Our target is a plasmid stabilization protein from Frankia.

Target sequence: MSDLYDVQWSRSARRAIAEELPESVASAVLKLATGPLREEPRRVGKPLHEPFDGLWSARRATYRVIYSIDDDKRLVMIEMVKRRRHSYRP

Starting nanobody, numbered sequentially along the chain: QVQLQESGGGLVQPGGSLRLSCAASGSISSSDIVGWYRQAPGKQREPVAISFNDGSIVYAEPVKGRFTISRDNAQNKVYLQMNSLKPEDTAVYYCWLLKYDSGTESWGQGTQVTVSS

Modelled complex:
């Protein structure tokens, strides 16, 4: 079996899951984290530009996950989860 | 798929305590994510407490300091100790499990907690 990354959660990310996100969005984040992020973290997101060097962003329709990748420890740290705020309005 | 069954709900006076239990039909490893959610009448289901794969725990703000999630992985059980209960805690409480290695999600059928004088 290929070596998957392990996932860890910052305090901010845990709070988002428990308090800030709708249940359906929190569920989607949890499934992204336990699946694609563990398998191919560089494919599911894009690296961020300065001053956020070393961080990555995975964007989906209703949320954005900010994370870092440590290849030596094979670790993905989920630093922040943000709901995407500006929905279109007619 | 793992089946979850809650127990321990009931009617309790304000200020009282209850301990909810959740029995899983399959194994729970230390890496699995477990939690408790609740749904009050007319409201959306909301998380109450989540124990993450890395051992960290989060509580929803209204229950911090009053509720404690724990688990006994050897017995495939998850617990919620609820102290200093308030009428606002009245809800159906659901056990929840996300298997870390498969991503398989399971929900219990819920247990009613009613806090009323």
């Amino acid at each position: 079996m290929s070596d998957l990354y392990d996932v860890q959660w910052s305090r901010s990310a845990r709070r988002a899951i428990a308090e800030e996100l709708p249940e359906s969005v929190a569920s989607a984040v949890l499934k992204l984290a336990t699946g694609p992020l563990r398998e191919e973290p560089r494919r599911v997101g894009k690296p961020l530009h300065e001053p956020f060097d070393g961080l990555w962003s995975a964007r989906r329709a209703t949320y954005r996950v900010i994370y870092s990748i440590d290849d030596d420890k094979r670790l993905v740290m989920i630093e922040m989860v943000k709901r995407r705020r500006h929905s279109y309005r007619p | 798929q793992v089946q979850l069954q809650e127990s321990g709900g009931g009617l309790v006076q304000p200020g009282g305590s209850l301990r909810l239990s959740c029995a899983a039909s399959g194994s729970i490893s230390s890496s699995d994510i477990v939690g408790w959610y609740r749904q009050a009448p007319g409201k959306q289901r909301e998380p109450v407490a989540i124990s993450f794969n890395d051992g960290s725990i989060v509580y929803a703000e209204p229950v911090k300091g009053r509720f404690t999630i724990s688990r006994d992985n050897a017995q495939n059980k998850v617990y919620l100790q609820m102290n200093s209960l308030k009428p606002e805690d009245t809800a159906v409480y659901y056990c929840w499990l996300l298997k870390y290695d498969s991503g398989t999600e399971s929900w219990g059928q819920g247990t009613q907690v009613t806090v009323s004088s």

Everything we conclude about binding comes from computed structures and outcomes, with nothing measured.

## Position 58

Carrying V58Q, the binder is predicted to bind far less readily. In CDR2, valine rests against the target's R14 and A18. Glutamine is longer and polar, probably a poor match for that spot, and no reliable pose emerges. We keep the starting design.

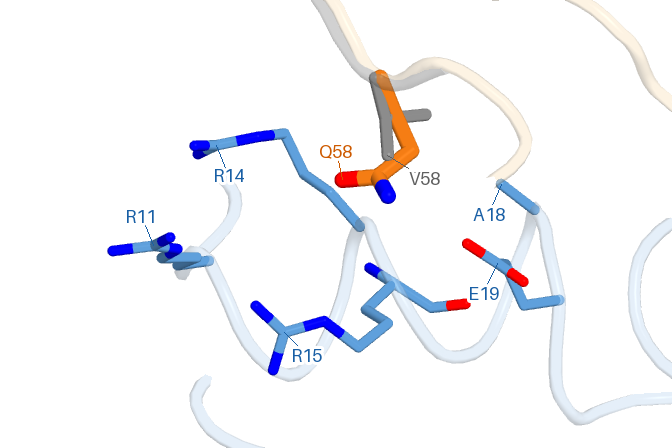
V58Q is overlaid on the earlier pose, with the old side chain gray, the new one orange, and target residues including R14 and A18 blue. Each close-up shows one of several predicted models, with close polar atoms joined by dashes; the description keeps to bonds found in a majority of the models.

## Positions 52 and 100

In this model, F52Y+Y100F leaves the binder much worse at binding. F52, in CDR2, lies against target W9, R14 and I17, while Y100, in CDR3, hydrogen-bonds to the backbone of target V7. One ring gains a hydroxyl and the other loses one. The pose becomes uncertain, and either change could be responsible.

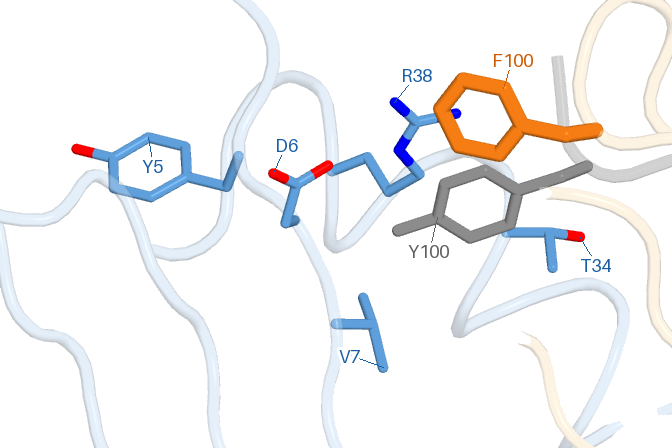
Y100F is overlaid on the earlier pose near target V7, T34 and R38.

## Position 101

For D101R, predicted affinity goes down. This CDR3 aspartate forms a salt bridge with target R38. Arginine pairs with target E39 instead, and the binder's Y100 loses its backbone hydrogen bond to R38. The new pairing apparently fails to repay those losses.

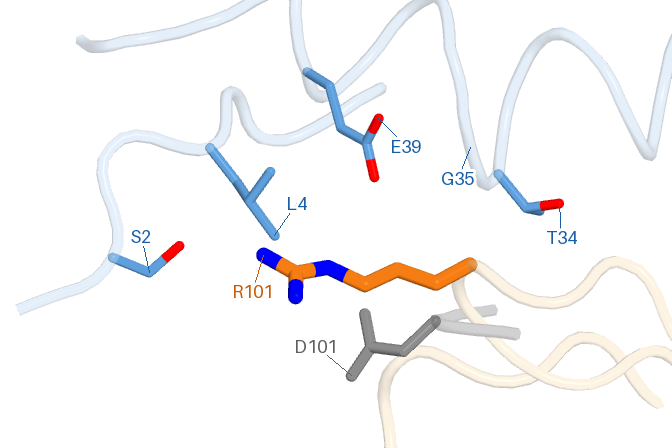
D101R appears near target T34 and E39, with the old binder overlaid on the new pose.

## Positions 52 and 54

With F52L+D54N installed, we expect a far inferior binder. Leucine removes the ring beside target W9, while asparagine neutralizes a CDR2 aspartate that touches target Q8 and hydrogen-bonds to the W9 backbone. Without a dependable pose, we cannot say which contacts survive.

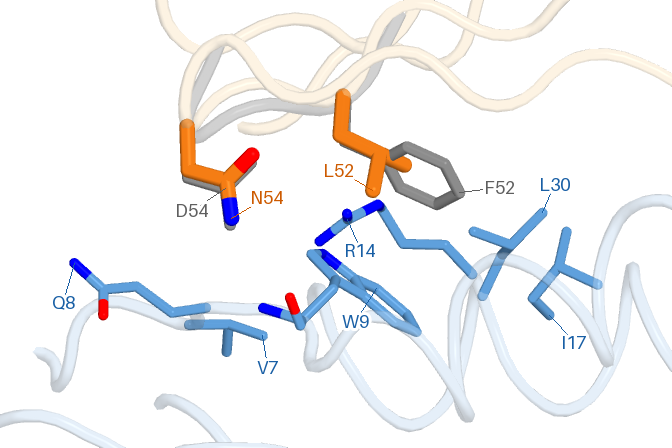
F52L+D54N is overlaid on the earlier pose near target Q8, W9, R14 and I17.

## Position 56

Given S56T, the binder is predicted to bind worse. Serine and threonine both lean on target R14 from CDR2. Elsewhere, binder E105 gains a hydrogen bond to target S27, and binder R45 loses its packing against target E23. These shifts do not clearly explain the decline.

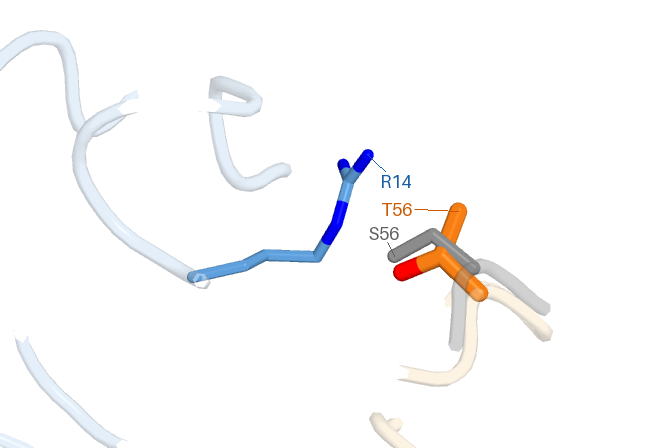
S56T is shown beside target R14.

## Position 52

For the F52L mutant, computed affinity declines. Leucine still touches target W9 and R14 but no longer reaches I17, and the design suffers despite added CDR3 contacts. The broad phenyl ring probably fills this patch better. The drop is smaller than with F52L+D54N, suggesting that D54N adds harm in that pair.

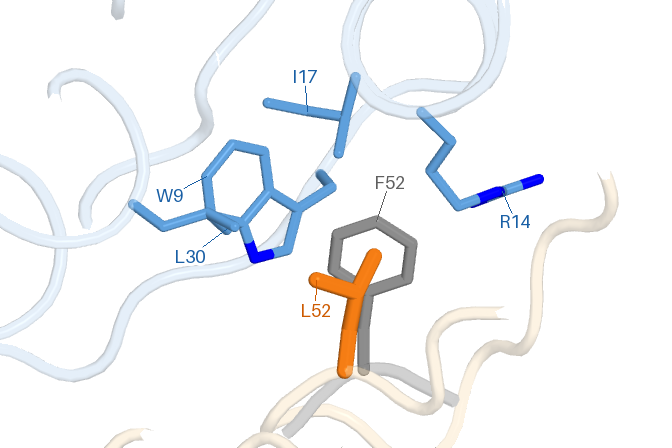
F52L is shown among target W9, R14, I17 and L30.

## Positions 53 and 105

Carrying N53T+E105A, the modelled binder binds far less readily. N53, in CDR2, hydrogen-bonds to the target's W9 and V7 backbone, which the shorter threonine may struggle to reach. Alanine also removes the CDR3 charge that pairs with target K31. No convincing pose remains, and we cannot separate the effects.

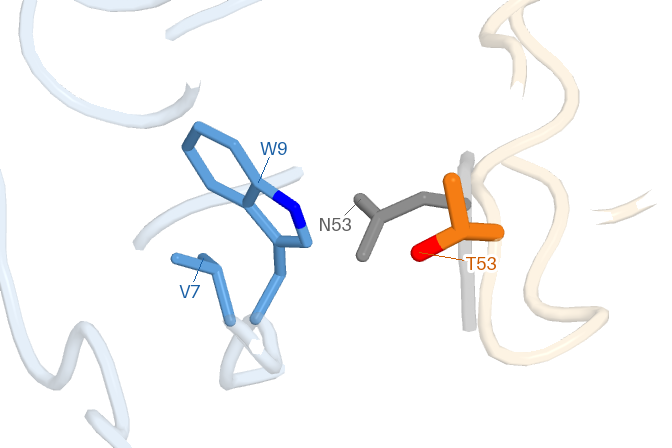
N53T is overlaid on the earlier pose near target V7 and W9.

## Positions 56 and 100

In this model, S56Q+Y100L makes binding much worse. Glutamine keeps the contact with target R14. Leucine still lies against target T34 and R38, but the hydrogen bonds to V7 and R38 disappear, as does the salt bridge from binder D101. Hydrophobic contact alone seems insufficient at position 100, though S56Q may contribute.

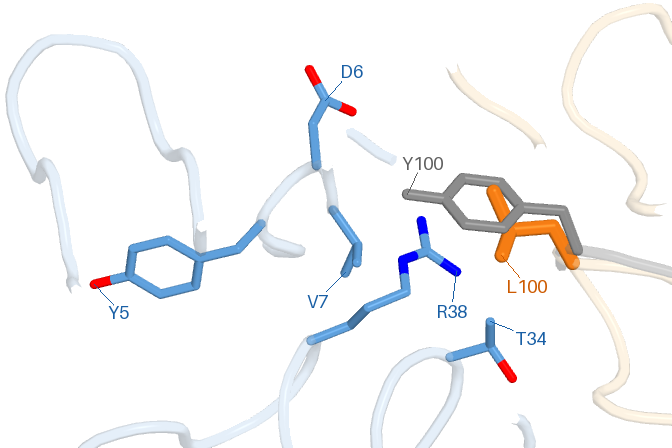
Y100L is shown with target V7, T34 and R38.

## Position 52 again

For F52I, predicted affinity falls steeply, and the binder cannot be placed reliably. Like leucine, isoleucine lacks the flat ring that meets target W9, R14 and I17. It also branches closer to the backbone, which may explain the greater cost.

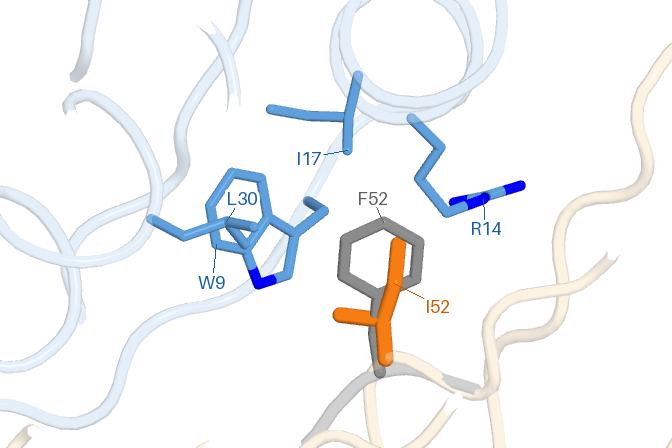
F52I is overlaid on the earlier pose near target W9, R14 and I17.

## Positions 57 and 99

With I57Y+K99N installed, we expect a superior binder. In CDR2, isoleucine only grazes target R14, whereas tyrosine hydrogen-bonds to it through its own backbone. Position 99, in CDR3, has no lasting target contact before or after. Binder Y100 gains a hydrogen bond to target D6, while binder E105 loses its salt bridge to target K31. The loops may be settling differently, through either mutation. This becomes the best design so far, and we carry both forward.

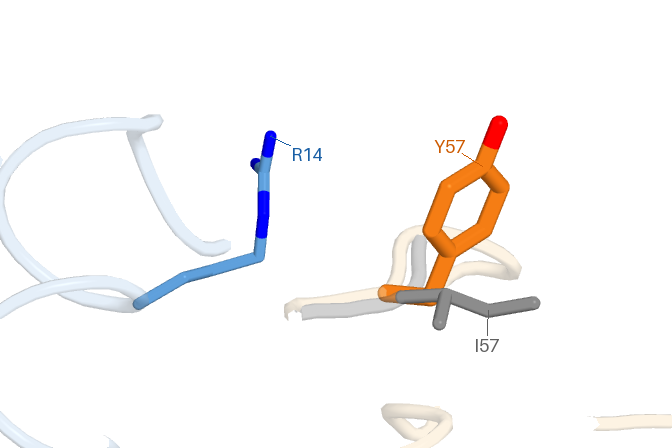
I57Y is shown beside target R14.

## Positions 54 and 105

Given D54E+E105W, that design is predicted to bind far worse, with no trustworthy pose. Glutamate keeps the charge at 54 but may overshoot the backbone of target W9. Tryptophan puts a bulky ring where E105 only brushes target S27 and K31. Either could spoil the fit.

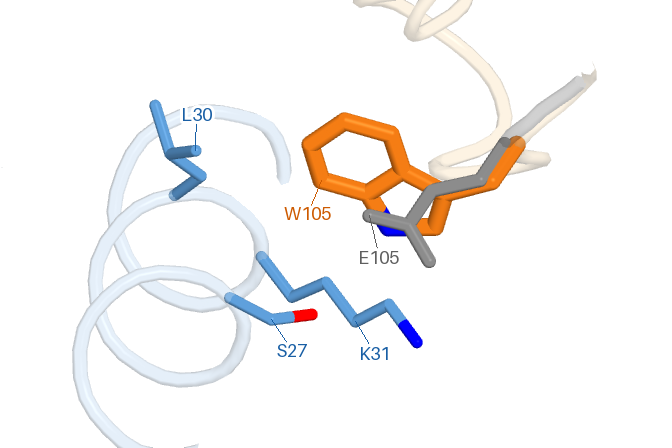
E105W is overlaid on the earlier pose near target S27, L30 and K31.

## Positions 57 and 101

For the Y57T+D101N mutant, computed affinity holds about steady. Threonine keeps the backbone hydrogen bond to target R14, so that bond needs no ring. Asparagine replaces the salt bridge to target R38 with a hydrogen bond, suggesting that a neutral partner can serve. We stay with Y57 and D101.

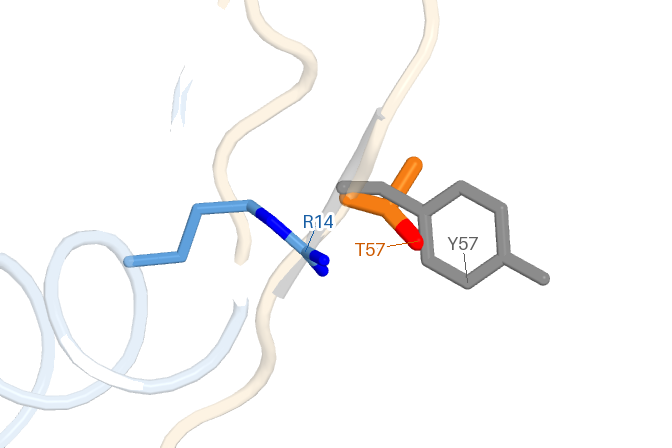
Y57T is shown beside target R14.

## Positions 57 and 101 again

Carrying Y57T+D101R, the binder is predicted to bind far less readily than the best design so far. Only position 101 differs from the previous mutant, which points to the arginine. Its positive charge sits close to target R38, probably repelling it. Binder Y100 also loses its bond to target D6, and a restored salt bridge from binder E105 to target K31 does not compensate.

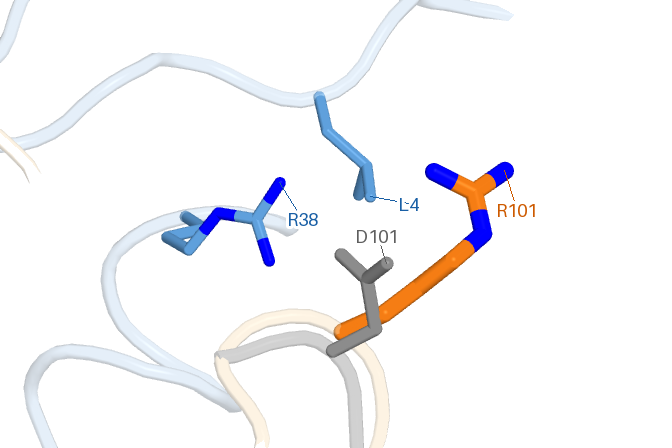
D101R is shown with target L4 and R38.

## Positions 33 and 58

In this model, I33L+V58Y leaves binding much worse, and the pose changes. Position 33, in CDR1, moves from skimming target W9, L30 and T34 to lying against I17 and A18. Position 58 leaves target R14 and A18 for S27. Tyrosine may be too large for valine's place, although neither mutation is tested alone.

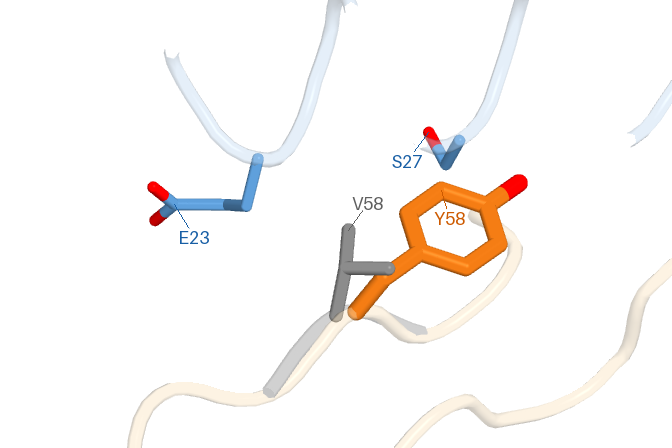
V58Y appears near target E23 and S27, with the old binder overlaid on the new pose.

## Positions 102 and 105

For S102G+E105N, predicted affinity goes up. Position 102 still has no persistent target contact, and 105 still only grazes target S27 and K31, though the binder's framework W107 regains contact with target E23. Glycine might let CDR3 bend more comfortably, but the contacts explain little. Both mutations join the best design so far.

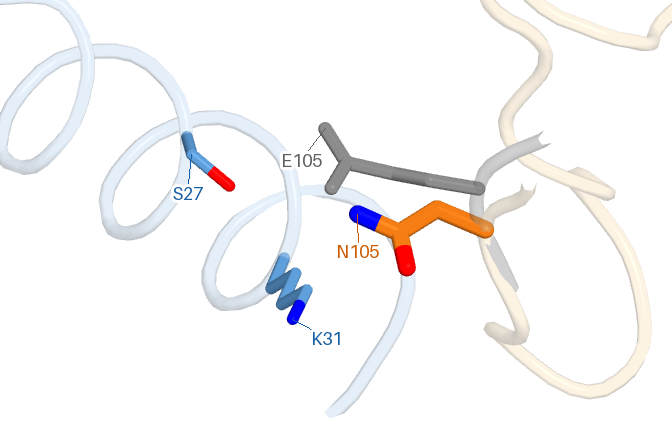
E105N is shown with target S27 and K31.

## Position 100

With Y100H installed, we expect a far inferior binder. Tyrosine hydrogen-bonds to the target's D6, R38 and V7 backbone while resting on T34 and R38. Histidine retains only the bond from its own backbone to R38. This single mutation suggests that the site needs tyrosine's large ring and far-reaching hydroxyl.

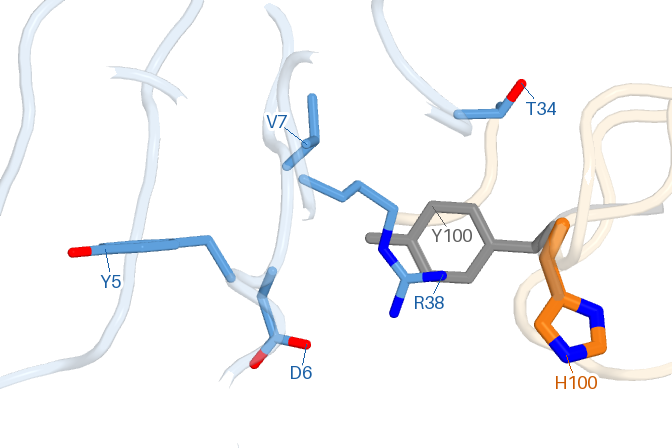
Y100H is shown with target D6, V7, T34 and R38.

## Positions 57 and 100

Given Y57D+Y100H, the binder is predicted to bind far worse. Aspartate at 57 could in principle attract target R14, but it brings no rescue when Y100 is replaced. The pose is too uncertain for us to read any new contacts.

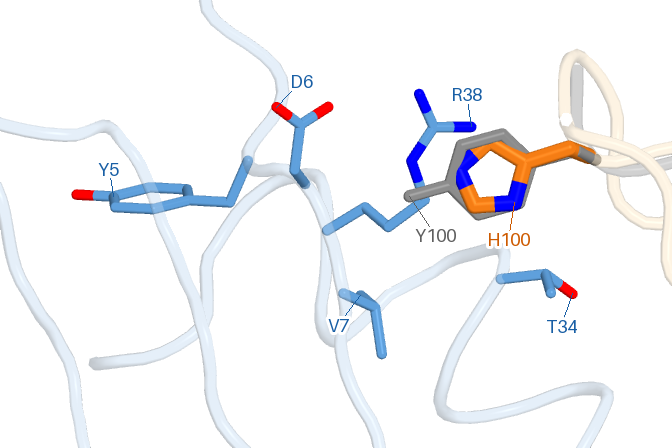
Y100H, from this double mutant, is shown with target D6, V7, T34 and R38.

## Position 33

For the I33F mutant, computed affinity improves. Isoleucine scarcely reaches target L30 and T34, whereas phenylalanine settles against W9 and L30. The larger ring probably fills spare room beside these hydrophobic side chains, outweighing the lost contact between binder W107 and target E23. We add I33F to the best design so far.

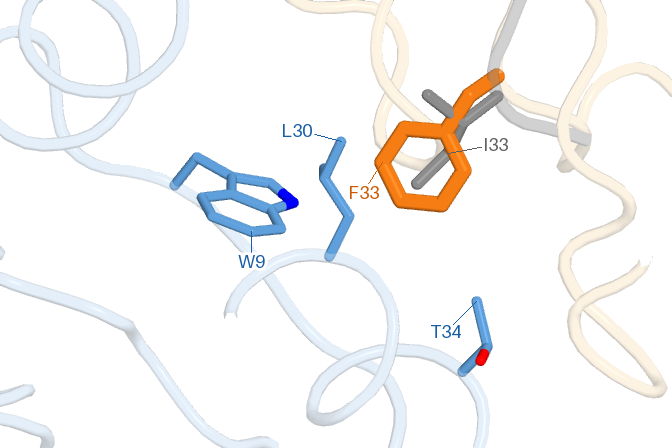
I33F is shown with target W9, L30 and T34.

## Positions 57 and 103

Carrying Y57H+G103K, the modelled binder binds far less readily. Histidine preserves the backbone bond to target R14. In CDR3, however, G103's backbone hydrogen bond to target K31 disappears, along with the links from binder Y100 to target D6 and binder D101 to target R38. Lysine may distort the loop or be repelled by K31, though Y57H could share the blame. We keep neither.

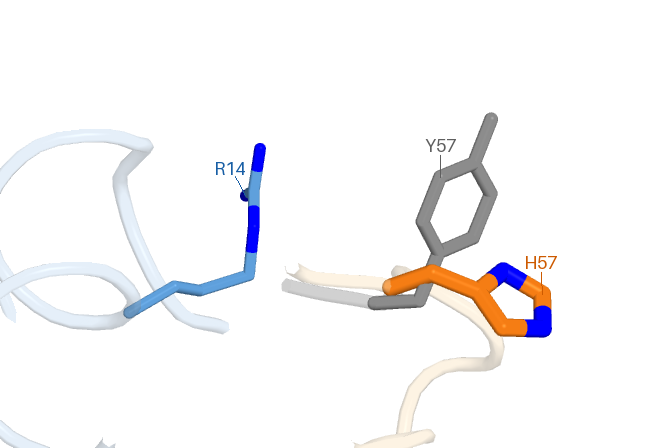
Y57H is shown beside target R14.

## What this target wants

The best design overall is I33F+I57Y+K99N+S102G+E105N. It is predicted to bind far better than the start, with a confidently modelled interface.

Final sequence: QVQLQESGGGLVQPGGSLRLSCAASGSISSSDFVGWYRQAPGKQREPVAISFNDGSYVYAEPVKGRFTISRDNAQNKVYLQMNSLKPEDTAVYYCWLLNYDGGTNSWGQGTQVTVSS

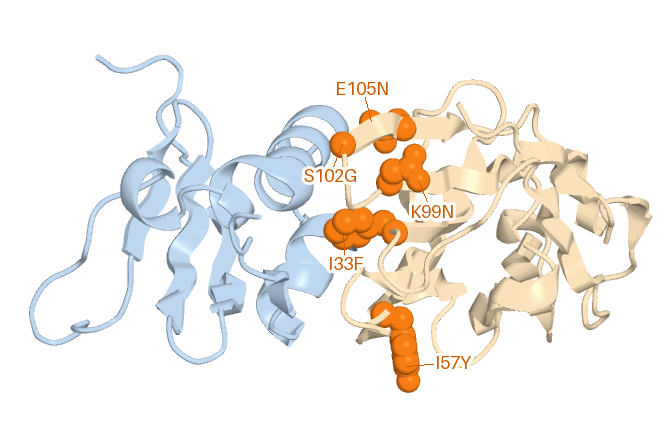
The whole complex shows the target in pale blue, the binder in pale orange and the mutated side chains as orange spheres.

The predictions favor aromatic rings against the target's hydrophobic W9, I17 and L30, supplied by binder F33 and F52. Around them, they favor keeping the binder's short polar N53 and D54 for hydrogen bonds to the target's V7 to W9 strand, and its compact S56 and V58 beside target R14. Binder position 57 bonds through its backbone, and its side chain seems less constrained.

In CDR3, the predictions favor tyrosine at 100, an acidic or possibly neutral polar partner for target R38 at 101, and glycine at 103. N99, G102 and N105 come with predicted gains but little direct contact, and because they arrive in double mutants, their individual value is unknown.

The clearest changes to avoid are aliphatic replacements at 52, threonine at 56, glutamine at 58, histidine at 100 and positive charge at 101. For this target, the predictions favor preserving the hydrogen bonds along its strand while covering the neighbouring hydrophobic surface more fully.